A nanobody against a bacterial DsrE family protein

The surface this nanobody covers on its target, a bacterial DsrE family protein, consists of two loops and the helices beside them. It mixes nonpolar proline, methionine and leucine side chains with polar groups available for hydrogen bonding.

Target: MKKVAIFVHAGENELGRAVHGLLYAQEIHEAGGEVKLIFDGQGTLWIPRFEDPSHPMNPLYKKVKDLGVIEACEYCAGAFGAKEDIQKASIASVNEYEGHASIAKLISEDYQIITL

Starting nanobody: EVQLLESGGGEVQPGGSLRLSCAASGSTFGNYLLSWYRQAPGKQREWVSTILTPRRIYYAESVKGRFTISRDNAKNTLYLQMSSLRAEDTAVYYCARYDLYGSSGGGEISYWGQGTLVTVKP

Modelled complex:
């Protein structure tokens, strides 16, 4: 099955892109694929938004979180003030290239890349 | 301009049923994320149900099995069918629309109705 890394950069006014990140990750996982869902840039703010139990997509987010596939860029989380929230949510932070996720490493490991 | 108007609230005995409606004007419901919320006296507003697509419907645990969310795109209306009502369901019920692809304002965009009161008598 395929290996896919999904990067979510979408800003706060792009809920549909963030929701599609969740949907793609769930579909790929259900199809037996290996998937990473990485919140990056200002997209790191989606983690505290989705963690709110009153968010209308909290239920979908929790299902995808329970799959263990969600990660966040450590540097960007710090820059956008989401670092503490991500740690409290027990979401893995990635920092493999100067505090960021490493695209080159993912490509070398045969991941297909989707950006949202 | 989008406006949401809830209706169908009222007084009902325990175990009774009500159907709430939320009519939209100013635009169609299309591919919007639609939700119901409620707020009991002295409590914070709480999420009740969300419909993303006909096959992706979510309920709060406290209402699962008793409430059914649905939409009728031809009538541009969101529904909440409530059954087996209990005293703890007494609240003002709000519909909400979230734009999946926002445009202005710089934030996550949502529209709220004015609310409709549901009272479940002792």
């Amino acid at each position: 099955m395929k290996k896919v890394a999904i990067f979510v950069h979408a800003g706060e006014n792009e809920l549909g892109r963030a929701v599609h990140g969740l949907l793609y990750a769930q579909e790929i996982h259900e199809a037996g694929g290996e998937v990473k869902l990485i919140f990056d840039g200002q997209g790191t703010l989606w983690i505290p938004r989705f963690e709110d139990p009153s968010h209308p997509m909290n239920p979908l987010y929790k299902k995808v979180k329970d799959l263990g596939v969600i990660e966040a860029c450590e540097y960007c989380a710090g820059a956008f003030g989401a670092k503490e929230d991500i740690q409290k949510a027990s979401i893995a932070s990635v920092n493999e290239y100067e505090g960021h996720a490493s695209i080159a490493k993912l490509i070398s490991e045969d991941y297909q890349i989707i950006t949202l | 301009e989008v406006q949401l108007l809830e209706s169908g609230g009222g007084e009902v005995q325990p175990g009774g049923s009500l159907r709430l409606s939320c009519a939209a004007s100013g635009s169609t419901f299309g591919n919007y994320l639609l939700s119901w919320y409620r707020q009991a006296p002295g409590k914070q507003r709480e999420w009740v149900s969300t419909i993303l697509t006909p096959r992706r419907i979510y309920y709060a645990e406290s209402v699962k099995g008793r409430f059914t969310i649905s939409r009728d795109n031809a009538k541009n209306t969101l529904y909440l069918q409530m059954s087996s009502l209990r005293a703890e369901d007494t609240a003002v019920y709000y519909c909400a629309r979230y734009d999946l692809y926002g445009s202005s304002g710089g934030g996550e965009i949502s529209y709220w109705g004015q609310g409709t009161l549901v009272t479940v008598k002792p």

Numbering is sequential along each chain, not an antibody scheme. The binder's framework, CDR1 and CDR2 gather around target S54 to L60, while CDR3 also reaches target N13 to H20. All structures and binding outcomes here are computed predictions, not measurements. Each candidate carries substitutions in the parent, the best binder so far.

1. With N to G at position 31 and D to N at position 99, predicted binding is stronger than in the parent. Before and after, position 31 has no lasting contact and position 99 only grazes target L15. The benefit may be indirect, since binder E108 gains a salt bridge to target R49 and a backbone hydrogen bond with target E12. This candidate becomes the parent.

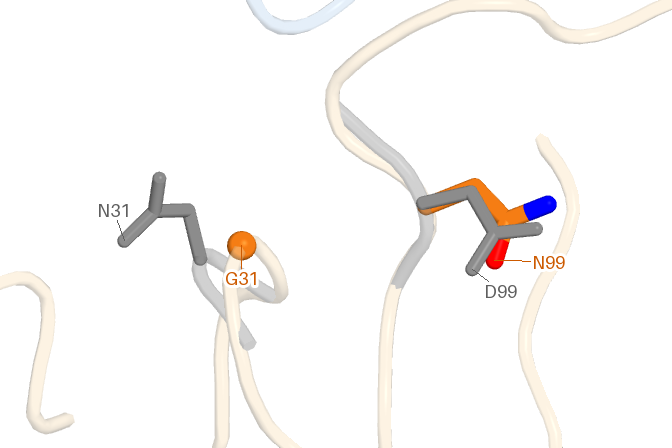
Binder positions 31 (N to G) and 99 (D to N), old side chains gray and new orange, with no target residue (blue in other close-ups) near enough to draw. The close-ups each come from a single predicted structure, whose polar contacts are dashed; the text follows the consensus of the predictions, so the two can differ.

2. For L to I at position 33, Y to F at position 98 and G to K at position 106, predicted affinity stays about level. Binder I33 keeps target P56 and M57 and adds L15. Binder F98 still rests on target P56, suggesting the tyrosine hydroxyl is dispensable. The parent stays.

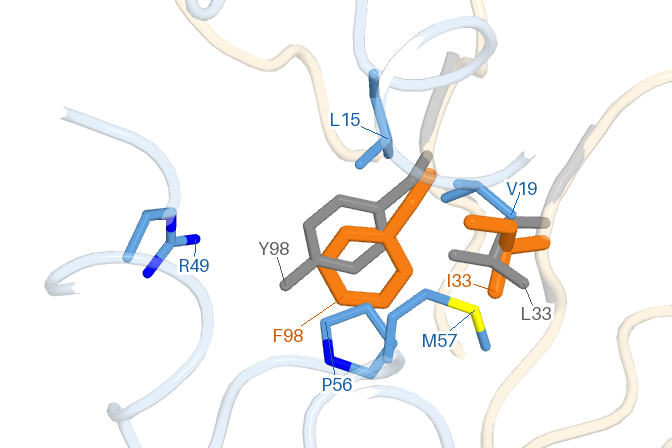
Positions 33 (L to I) and 98 (Y to F) near target L15, P56 and M57.

3. Carrying Y to F at position 58 and E to I at position 108, the modelled complex appears far less stable. Binder F58 keeps the tyrosine's contacts, whereas I108 loses the glutamate's bonds to target E12, R49 and H55. That loss is the likelier cause, as a hydrocarbon side chain cannot form a salt bridge. Neither substitution is kept.

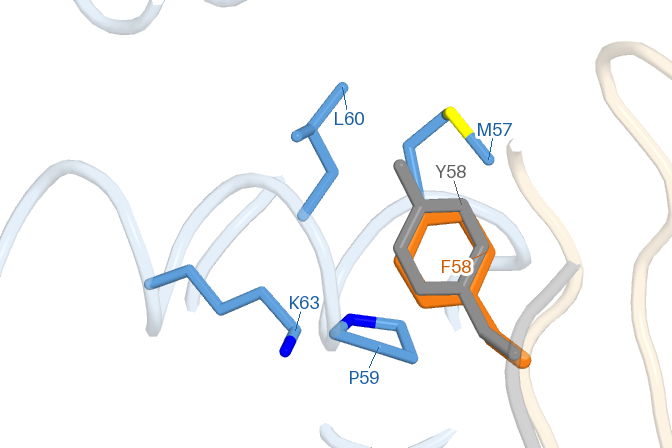
Position 58 (Y to F) with target M57, P59, L60 and K63.

4. Upon changing L to F at position 33 and G to Y at position 106, the complex is predicted to form far less readily. Binder L33 lies against target P56 and M57 in the parent. Either new ring might crowd the interface, but this candidate cannot be placed reliably enough to tell. It is dropped.

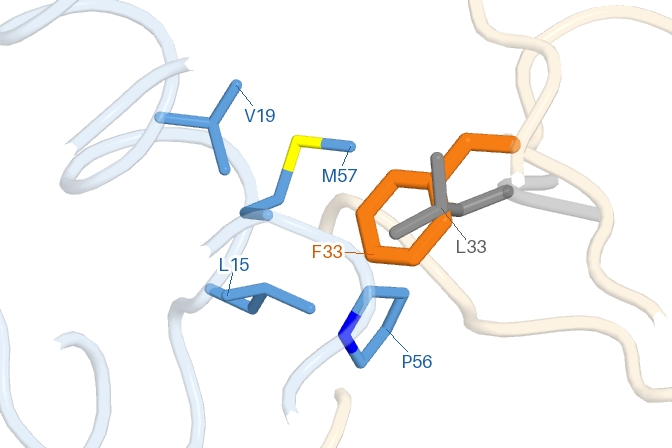
Position 33 (L to F) with target L15, V19, P56 and M57.

5. With G to N at position 102 and I to K at position 109, predicted binding is stronger. Where glycine only brushes target E14, binder N102 lies against target N13 and forms a backbone hydrogen bond with it. Binder Y101 shifts from target G16 and H20 to E14. Binder K109 makes no lasting contact, though its contribution cannot be separated. Both substitutions carry forward.

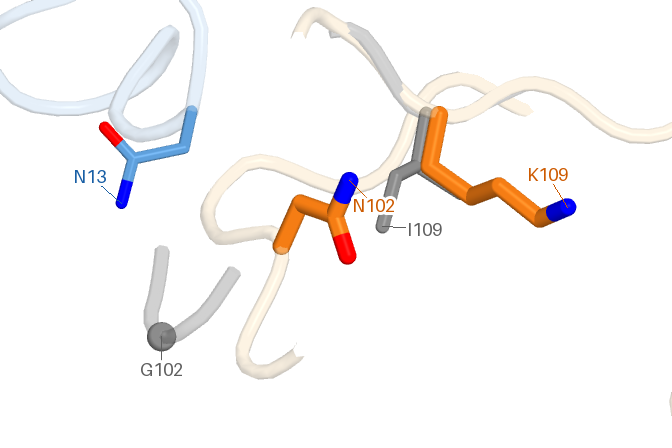
Positions 102 (G to N) and 109 (I to K) with target N13.

6. For Y to L at position 58 and G to N at position 105, predicted affinity falls sharply. The parent's tyrosine spans target M57, P59, L60 and K63. Leucine may be too small to cover that patch, but no dependable structure emerges to confirm this. The parent stays.

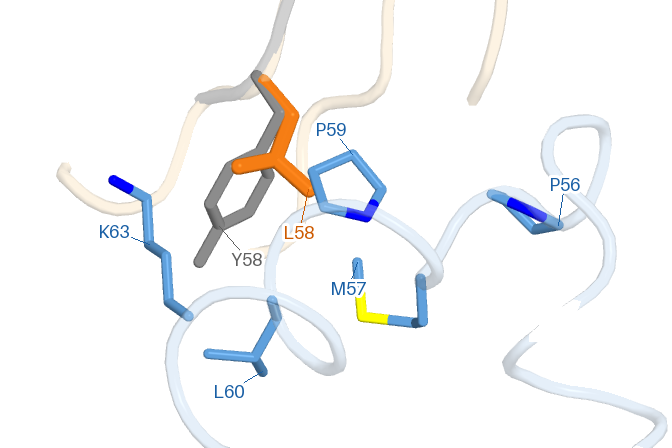
Position 58 (Y to L), overlaid on the parent's pose, near target M57, P59 and L60.

7. Carrying T to Q at position 50 and N to D at position 102, the modelled complex appears far less stable. The parent's residues hydrogen-bond to the target backbone at P56 and N13, respectively. Glutamine's length or aspartate's charge could interfere, but the candidate's placement is too uncertain to say. Both are discarded.

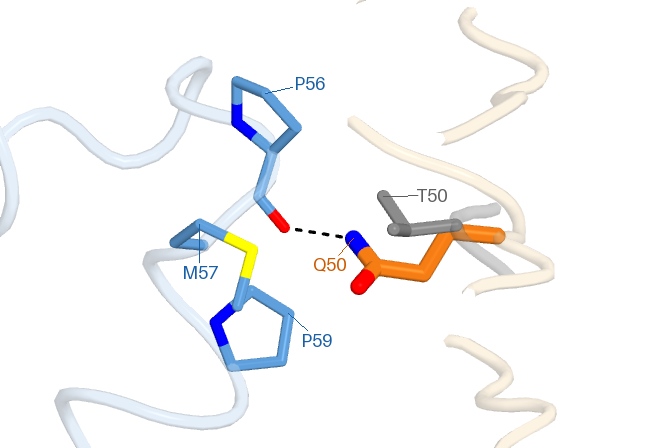
Position 50 (T to Q) with target P56, M57 and P59.

8. Upon changing N to E at position 99 and N to G at position 102, the complex is predicted to form about as readily. Binder E99 remains peripheral. Binder G102 keeps the backbone bond with target N13, which needs no side chain, and adds one to target E14. The parent stays.

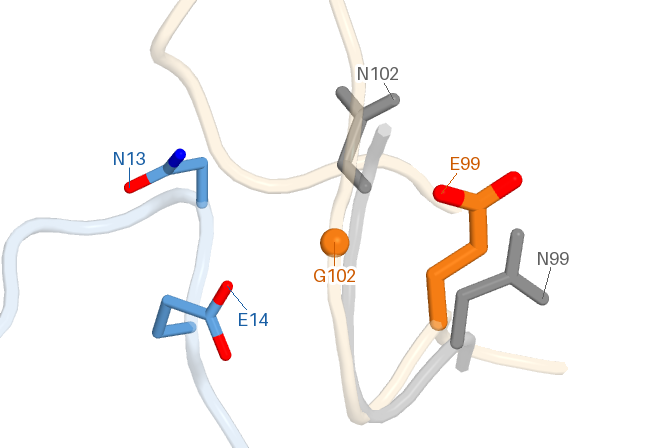
Positions 99 (N to E) and 102 (N to G) with target N13 and E14.

9. With Y to T at position 101 and G to Q at position 107, predicted binding is about as strong as the parent's. Threonine trades the ring's contact with target E14 for hydrogen bonds to target N13 and E14, plausibly an even exchange. Binder Q107 hardly engages the target. Neither is kept.

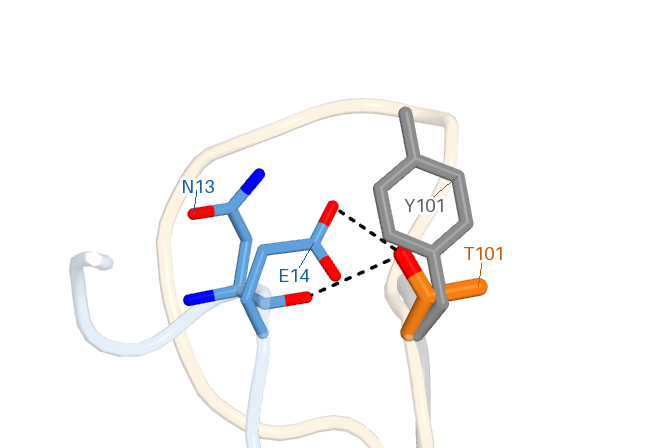
Position 101 (Y to T) with target N13 and E14.

10. For L to R at position 100, Y to R at position 101 and N to D at position 102, predicted affinity falls steeply. Binder L100 normally nestles against target L15 and G16 and hydrogen-bonds to their backbone. All three charged replacements merely skim target N13, so this stretch seems to lose its anchorage. The parent stays.

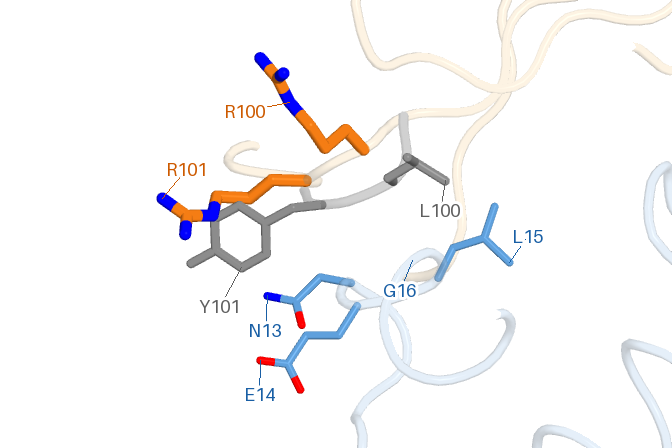
Positions 100 (L to R) and 101 (Y to R) with target N13 to G16.

11. Carrying N to R at position 99 and Y to N at position 101, the modelled complex appears about as stable. Position 99 still only grazes target L15. Position 101 loosens its contact with target E14, suggesting the ring is not essential. Neither substitution is adopted.

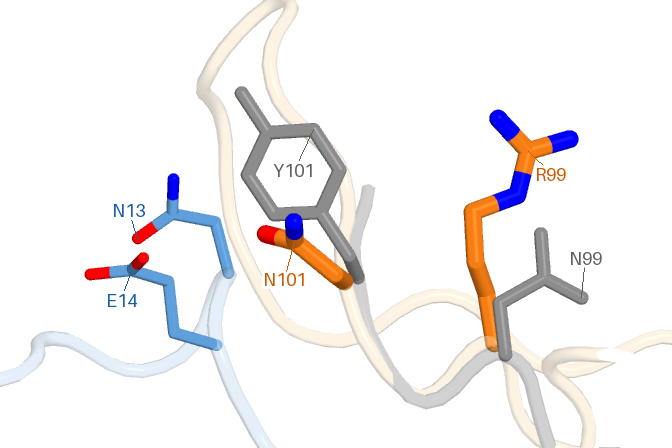
Positions 99 (N to R) and 101 (Y to N) with target N13 and E14.

12. Upon changing L to I at position 33 and G to E at position 107, the complex is predicted to form far less readily. Binder E107 gains target E12, W46, R49 and H55, but binder residues 100 to 102 lose contacts with target N13 to L15, and I33 loses target P56. Since candidate 2 tolerates isoleucine, a CDR3 rearrangement driven by glutamate is the likelier explanation. The parent stays.

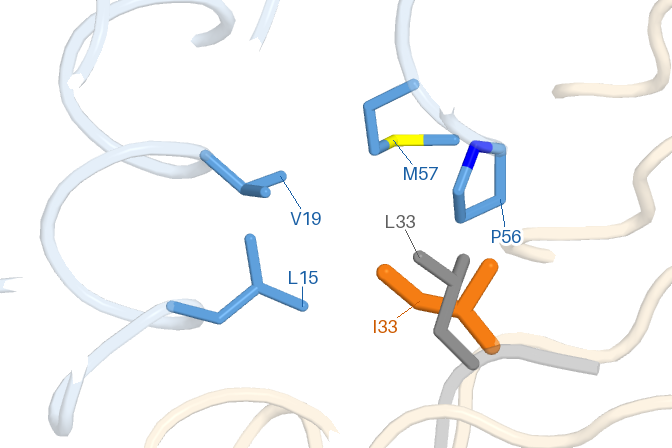
Position 33 (L to I) with target L15, V19, P56 and M57.

13. With N to P at position 102 and E to S at position 108, predicted binding is weaker. Proline loses the backbone bond with target N13. Serine, short and neutral, still hydrogen-bonds to target E12 but gives up target W46, R49 and H55. Either loss could matter, and both substitutions are dropped.

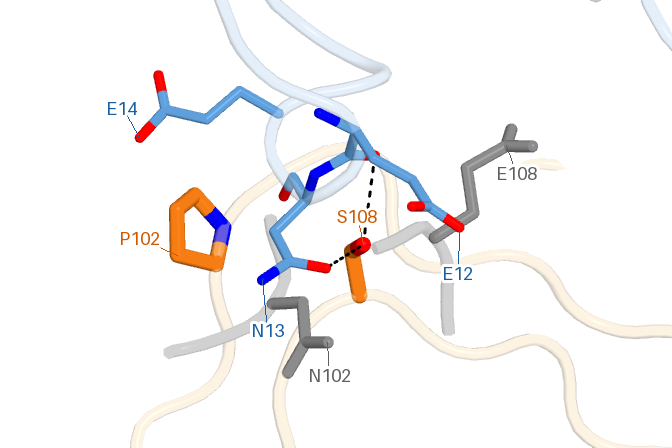
Positions 102 (N to P) and 108 (E to S) with target E12 to E14.

14. For L to S at position 100 and G to A at position 107, predicted affinity falls sharply. Position 107 stays marginal, while serine loses leucine's packing and backbone bonds at target L15 and G16. The nonpolar side chain may be what holds the backbone in bonding position. The parent stays.

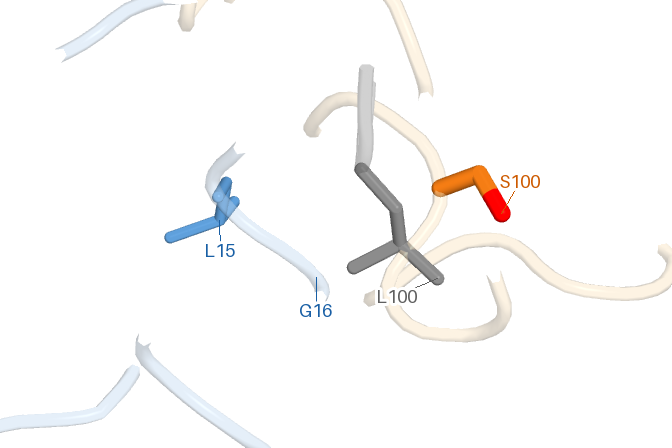
Position 100 (L to S) with target L15 and G16.

15. Carrying L to V at position 33 and L to G at position 100, the modelled complex appears far less stable. Valine loses target P56, as does binder T50, and glycine scarcely reaches target L15 and G16. Shrinking both leucines probably leaves nonpolar surface poorly covered. Neither change is kept.

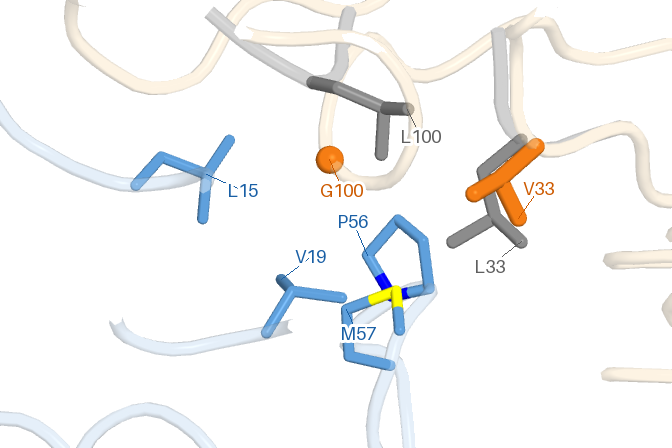
Positions 33 (L to V) and 100 (L to G) near target L15, P56 and M57.

16. Upon changing F to L at position 29, Y to W at position 98 and N to D at position 99, the complex is predicted to form more readily. Tryptophan rests on target P56 as tyrosine does, while the other two positions make little or no contact. A broader ring may cover proline better, though the contacts alone do not explain the gain. This candidate becomes the parent.

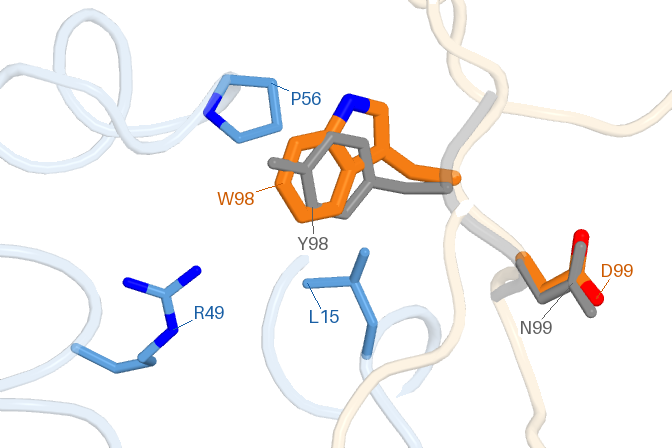
Positions 98 (Y to W) and 99 (N to D) with target L15, R49 and P56.

17. With L to Y at position 33 and D to Y at position 99, predicted binding is weaker. Binder Y33 gains target L15 and V19 but leaves P56. Binder Y58 and L100 lose their packing against target M57 and L15, respectively, suggesting the ring displaces its neighbours. Position 99 remains peripheral, and the parent stays.

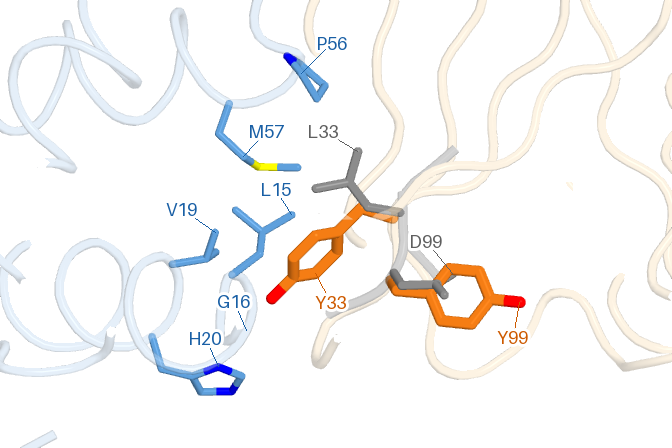
Positions 33 (L to Y) and 99 (D to Y) near target L15, V19 and M57.

18. For N to P at position 102 and S to P at position 110, predicted affinity falls. Position 110 has no lasting contact either way, but backbone bonds to target E12, N13 and L15 disappear. Proline restricts the backbone and lacks an amide hydrogen, so either substitution could distort CDR3. Neither is kept.

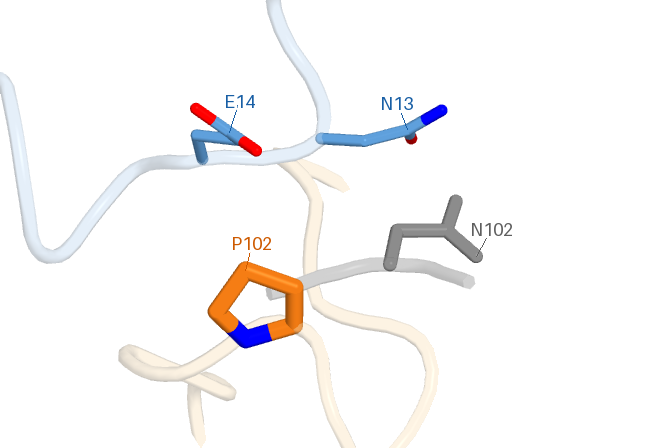
Position 102 (N to P) with target N13 and E14.

The best design is candidate 16, with a confidently modelled interface and far better predicted binding than the start. It differs by L29, G31, W98, N102 and K109, with position 99 back to D.

Final nanobody: EVQLLESGGGEVQPGGSLRLSCAASGSTLGGYLLSWYRQAPGKQREWVSTILTPRRIYYAESVKGRFTISRDNAKNTLYLQMSSLRAEDTAVYYCARWDLYNSSGGGEKSYWGQGTLVTVKP

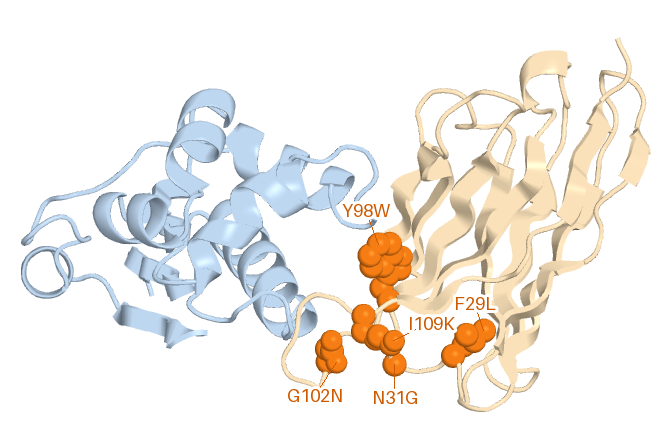
The final complex, target pale blue and binder pale orange, with side chains that differ from the start as orange spheres.

The predictions favor a binder that covers target P56 to L60 with a medium aliphatic side chain at position 33 and aromatic rings at 58 and 98, alongside T50. Binder Y37, W47, L52 and R56 also make contact but are never varied. In CDR3, they favor leucine at 100 against target L15 and G16, a backbone at 102 able to bond with target N13, and glutamate at 108 facing target R49 and H55. Binder positions 99 and 101 accept varied chemistry.

Because substitutions always come in groups, what to avoid is inferred: rings at binder position 33, proline or aspartate at 102, a small or charged residue at 100, and loss of the acid at 108.